# A minibinder across the strands of an endonuclease/exonuclease/phosphatase family protein

The surface covered by this binder was a largely hydrophobic stretch of β-strands, bordered by loops and helices, on an endonuclease/exonuclease/phosphatase family protein from the Terrabacteria group. The effects described here were judged at the interface of computed structures, and neither structures nor outcomes were measured.

Target sequence: MGTKVVCWNIARINDPWRELAEMDADVALLQEAGKVPEDVASEVEIGPPEHWDSHCWNSEWYKDRLPFLLDRWPMVVKLSDRVEVEWFKQVSPIKATAEDEIAVSGIGTIAAARIIPRDDEPFIAVSMYVCPLDRPTPNRPRTTEILRRICASDHLGPVRIHR

Starting binder, 93 residues: MRRNDFDLVVKNSTPTPPPVDDETLEIVEEYAKRVLEQRLLRRRDDPEAIIAVSVTFLNEDDDRVVQRVHIYRYEGGEIDFVLAVDDNEEVEV

A model of the two together, with the target as the first chain:
């Protein structure tokens, strides 16, 4: 009876999209999602580009050296009318100021949304994709180091908690 | 009291995942917690979160080798690891 959530790393393959469109599920948490095939695009809702596509602010260095990360997105997908979905927008860490924004790294690691079921309490669904680059180069630190720097950064913005 | 309002189906395209080391898990959990506390959770009494993390390892030829999905649950200021899933499984959370 609860909200049905599908978690799936679809590895940029199209057939999973077709299965998702035929599933009796409510929400998908996808990793490595490619573009939605045209034959199912009307059956799923992926939100505005700002929810899933962080490559708009990727550096030129990133585009030249890590092309395998381009067009492989984390995303929260609405699959049914039994839920409403409010997608958060991915923004640069230095610019996150609104309540519906989430500060992310330039490698497109996190997408999130508020899920509002018709018959149940709202919750937050988060899809994360972490590619640990175990061979650092002079110009590419390990993913764990990047994440650790983000966690220590003031650029995640202030959190206002009412107690 | 824990809410049991999710039916979770976890699918994976990778047949043989290696273990994810503890350092990686710790920093992913810290990152998720920081993001949830700082931007995603409203100051309402009841938000929960399901966090699905796919970890991809690259071999020496930069080919994608392995993926594993880790499920975490955030509730009441705590992040708990729920499970790591290798195959098509249906899980109640």

The binder's first strand paired with the target's T3 to C7, and its second with the target's I124 to V130. Its helix lay against the target's T144, L147 and C151. Each step made one swap in the parent, the best design up to that point.

## Around the target's F123 and I124

R44K, in the loop after the binder's helix, was computed to be neutral. The arginine had only grazed the target's R114, and the lysine found no lasting partner. Exchanging one flexible cation for another apparently mattered little, and the parent stayed.

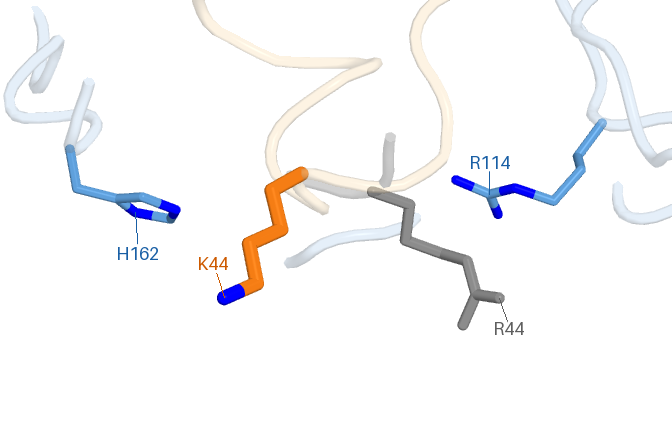
R44K near the target's R114 and H162, with the old side chain gray, the new one orange and target residues blue. Only one of the repeated predictions is pictured each time, with dashes for its possible hydrogen bonds; some don't hold up in repeat predictions, and the text doesn't count them.

I50L, in the binder's second strand, also came out neutral and was not kept. Leucine preserved the backbone hydrogen bonds to the target's I124 and V126 and added contact with its V5 and F123. The site seemed to accept either of these similarly sized side chains.

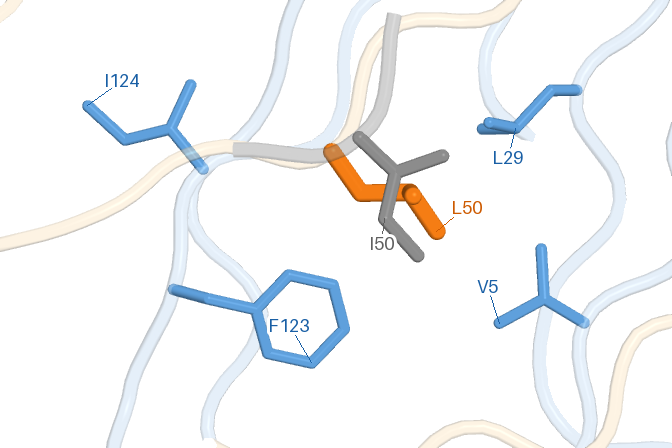
I50L with the target's V5, L29, F123 and I124.

## The binder's helix

The swap L36R was computed to be unfavorable. Leucine had sat lightly against the target's I124 and V126, whereas arginine made no stable contact, and the binder's E48 lost its backbone pairing with that I124. A charge was probably a poor neighbor for this nonpolar patch.

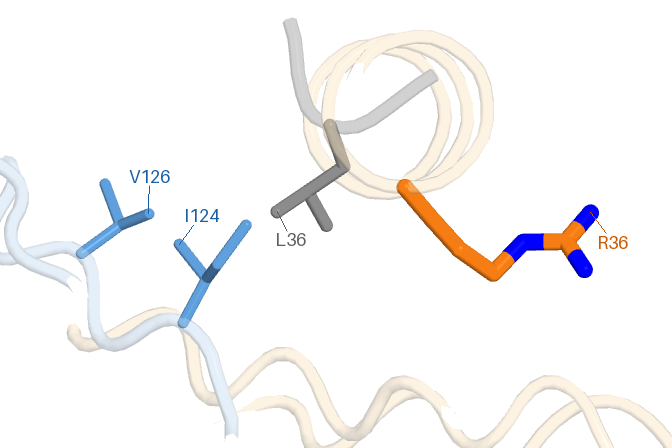
L36R beside the target's I124 and V126.

For E30Y, the computed result was essentially unchanged. Tyrosine rested against the target's C151 just as glutamate had, so the ring brought no new partner.

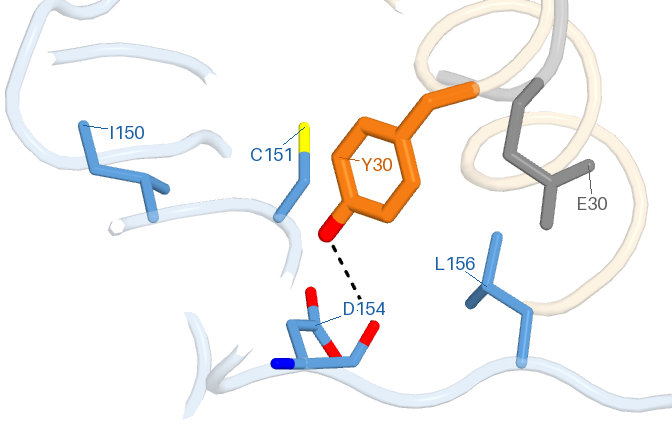
E30Y with the target's I150, C151, D154 and L156.

Y31R was likewise computed to be neutral. Tyrosine had nestled among the target's M128, L147, I150 and C151, while arginine only brushed M128, C151 and D154. The binder shifted, and its E23 lost a salt bridge to the target's R148. The contacts did not explain why this cost so little. The starting design remained the parent.

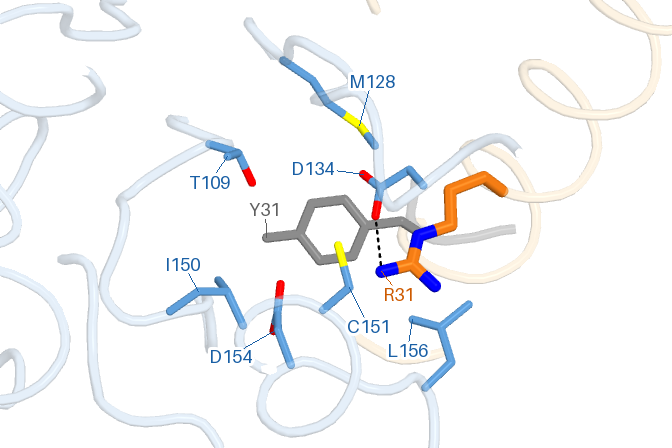
Y31R among target residues including M128, I150, C151 and D154.

## The first strand and the end of the helix

F6I, in the binder's first strand, made no appreciable computed difference. Isoleucine retained phenylalanine's contact with the target's F123 and also reached its V5. A branched hydrophobe, well suited to a strand, could apparently stand in for the ring.

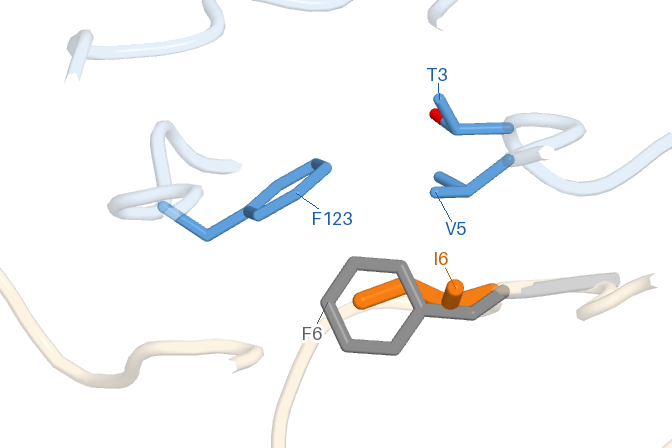
F6I with the target's T3, V5 and F123.

Late in the binder's helix, Q38R was computed to be neutral. Glutamine had leaned on the target's L156, and arginine instead formed a salt bridge with its D154. One contact may simply have offset the other. Neither this swap nor F6I was carried forward.

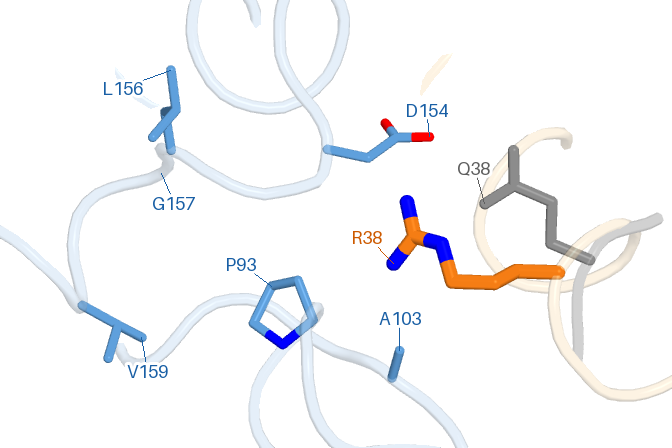
Q38R near target residues including D154, L156 and G157.

## The binder's loops

R44Y was computed to be favorable and became the parent. Where arginine had hardly reached the target's R114, tyrosine lay against F88, R114 and I124. An aromatic ring can cover nonpolar surface without bringing a positive charge near R114, which may explain why it helped where lysine had not.

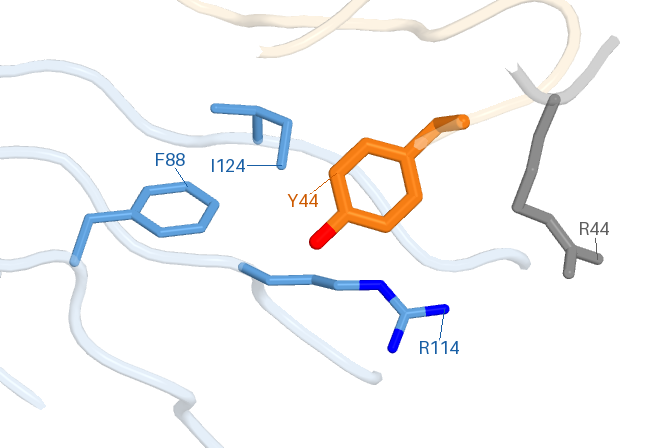
R44Y with the target's F88, R114 and I124.

Next, P47R was computed to be favorable, and it joined Y44 in the new parent. Neither proline nor arginine held a steady contact with the target, so any benefit was presumably indirect. Removing proline may have let the loop settle differently. Elsewhere, the binder's V9, V28 and L40 gained contacts with the target's K4, M128 and I102, respectively.

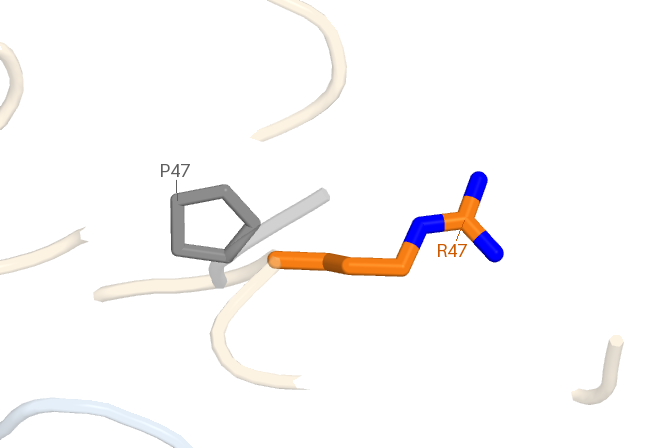
P47R, with no target residue close enough to be drawn.

T14Y, in the loop after the binder's first strand, was computed to be unfavorable. Threonine had no regular partner, while tyrosine met the target's N9, A11 and E32 and hydrogen-bonded to E32. However, the binder's V9 and E90 both lost hold of the target's K4. Accommodating the ring may have cost more than its contacts returned.

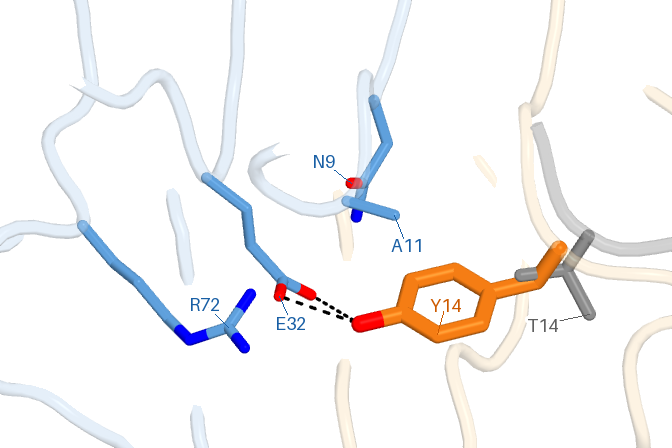
T14Y with the target's N9, A11, E32 and R72.

## The second strand

At the start of this binder strand, E48A came out unfavorable in the computation. Alanine kept glutamate's backbone bond to the target's I124, so the direct contacts offered no explanation. Contacts with the target's D120, K4 and N9 disappeared elsewhere, hinting at a wider adjustment.

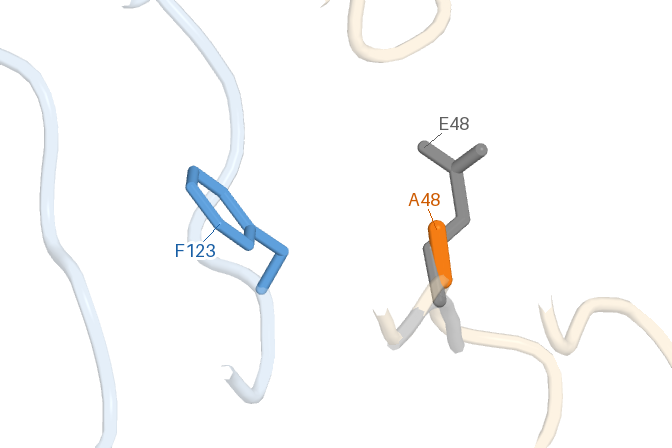
E48A beside the target's F123.

I50W was computed to be strongly unfavorable. Like isoleucine in this parent, tryptophan touched the target's F123 and kept the backbone bonds to I124 and V126, but the binder's V9, S13 and L40 each lost a contact. Since leucine had been tolerated earlier, the likely problem was bulk, with the indole too large for the space.

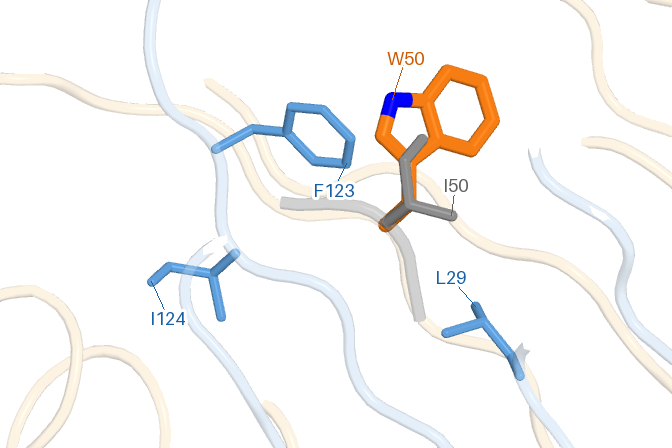
I50W with the target's L29, F123 and I124.

The computed effect of A52N was unfavorable too. Asparagine preserved alanine's contacts with the target's C7 and L29 and its pairing with V126 and M128, and added hydrogen bonds to Q31. These may not have repaid the cost of putting a larger, polar group into a nonpolar site.

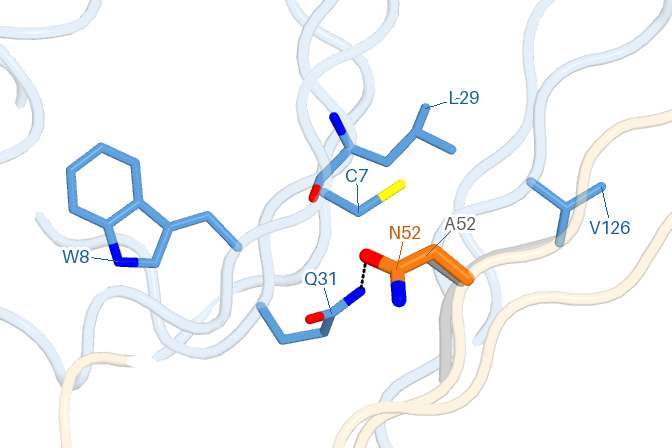
A52N among the target's C7, W8, L29, Q31 and V126.

A49I was computed to be strongly unfavorable. Both side chains touched the target's I124, but with isoleucine the binder's helix rearranged its contacts: V28 left the target's M128 and L40 left A112, while V35 gained M128 and L156. The extra volume plausibly disturbed how the helix sat. None of these strand swaps was retained.

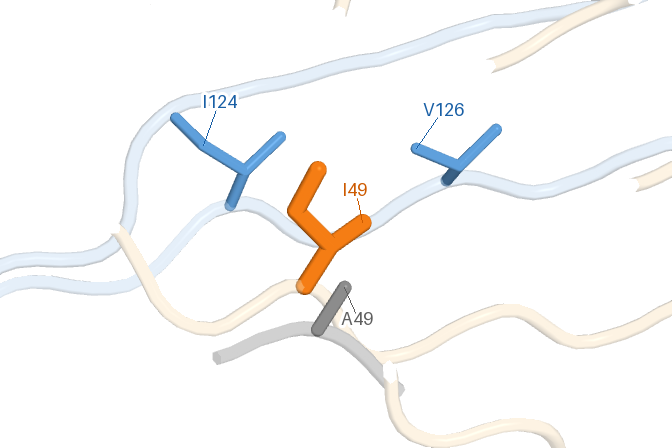
A49I with the target's I124 and V126.

## The margins of the interface

Q38L, in the binder's helix, was computed to be unfavorable. Glutamine's contact with the target's L156 vanished, and leucine found no replacement. Arginine had compensated by reaching the target's D154, so a long, polar side chain seemed better suited to this rim.

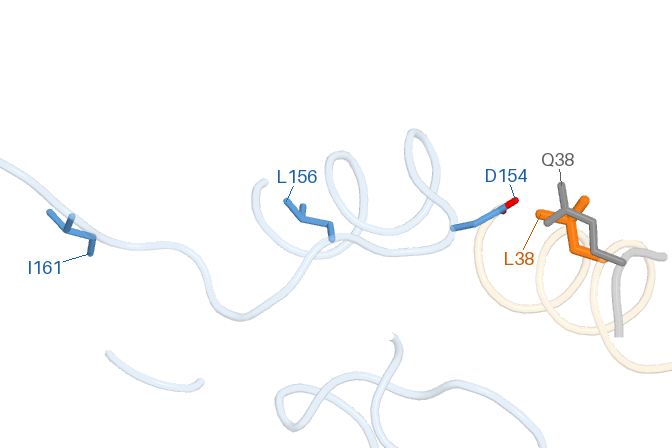
Q38L near the target's D154, L156 and I161.

R2Y, near the binder's N-terminus, left the computed outcome about level, and the parent stayed. Arginine's salt bridge to the target's D120 was lost, and tyrosine made no lasting contact. That ion pair, probably exposed to solvent, appeared to contribute little.

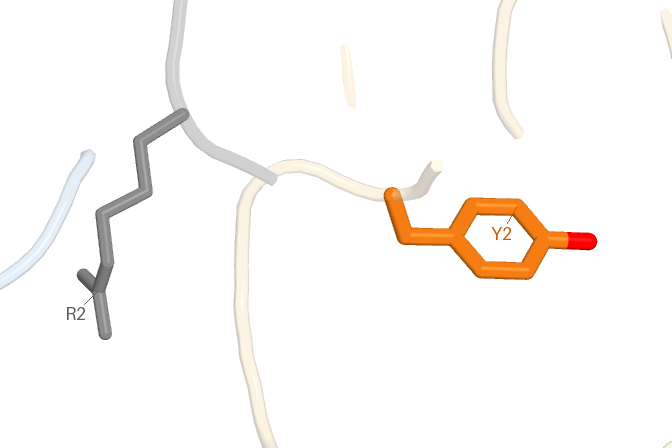
R2Y, with the old binder laid onto the new pose and no target residue close enough to be drawn.

## The resulting complex

The best design carried R44Y and P47R. It was computed to be far more favorable than the start, with a confidently predicted interface.

Final binder: MRRNDFDLVVKNSTPTPPPVDDETLEIVEEYAKRVLEQRLLRRYDDREAIIAVSVTFLNEDDDRVVQRVHIYRYEGGEIDFVLAVDDNEEVEV

In this model the binder's Y44 no longer made steady target contacts, so its earlier packing could not fully account for the gain. Nearby, the binder's R43 and D46 formed salt bridges with the target's E86 and R114, respectively.

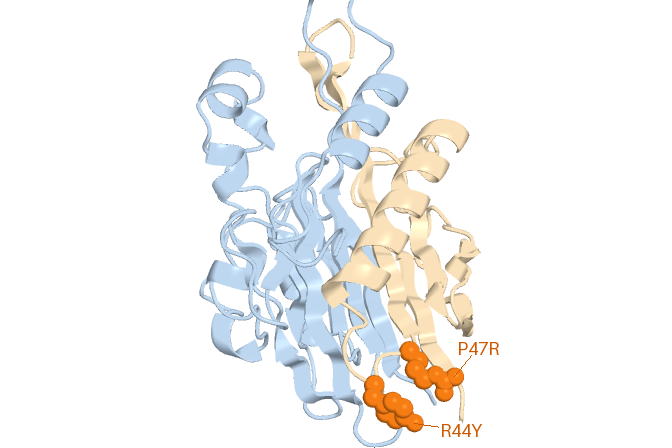
The whole final complex, with the target pale blue, the binder pale orange and side chains that differ from the start as orange spheres.

## What the target wants

The predictions favored a binder that paired backbones along both target strands, through binder positions 5 to 11 and 48 to 56. The second strand called for close size matching: alanine at 49 and 52, and isoleucine or leucine at 50. Phenylalanine or isoleucine served at binder position 6, against the target's F123.

On the binder's helix, I27, V28, L36 and L40 supplied hydrophobic cover, with Y31 contacting the target broadly but proving replaceable by arginine. Binder position 38 suited glutamine or arginine. The computed gains came from the following loop, with tyrosine at 44 and arginine in place of proline at 47.

The predictions disfavored extra bulk at binder positions 14, 49 and 50, asparagine at 52, arginine at 36, leucine at 38 and trimming E48 to alanine. New hydrogen bonds or salt bridges alone were not enough to improve predicted binding, and preserving the fit of the paired strands appeared to matter more.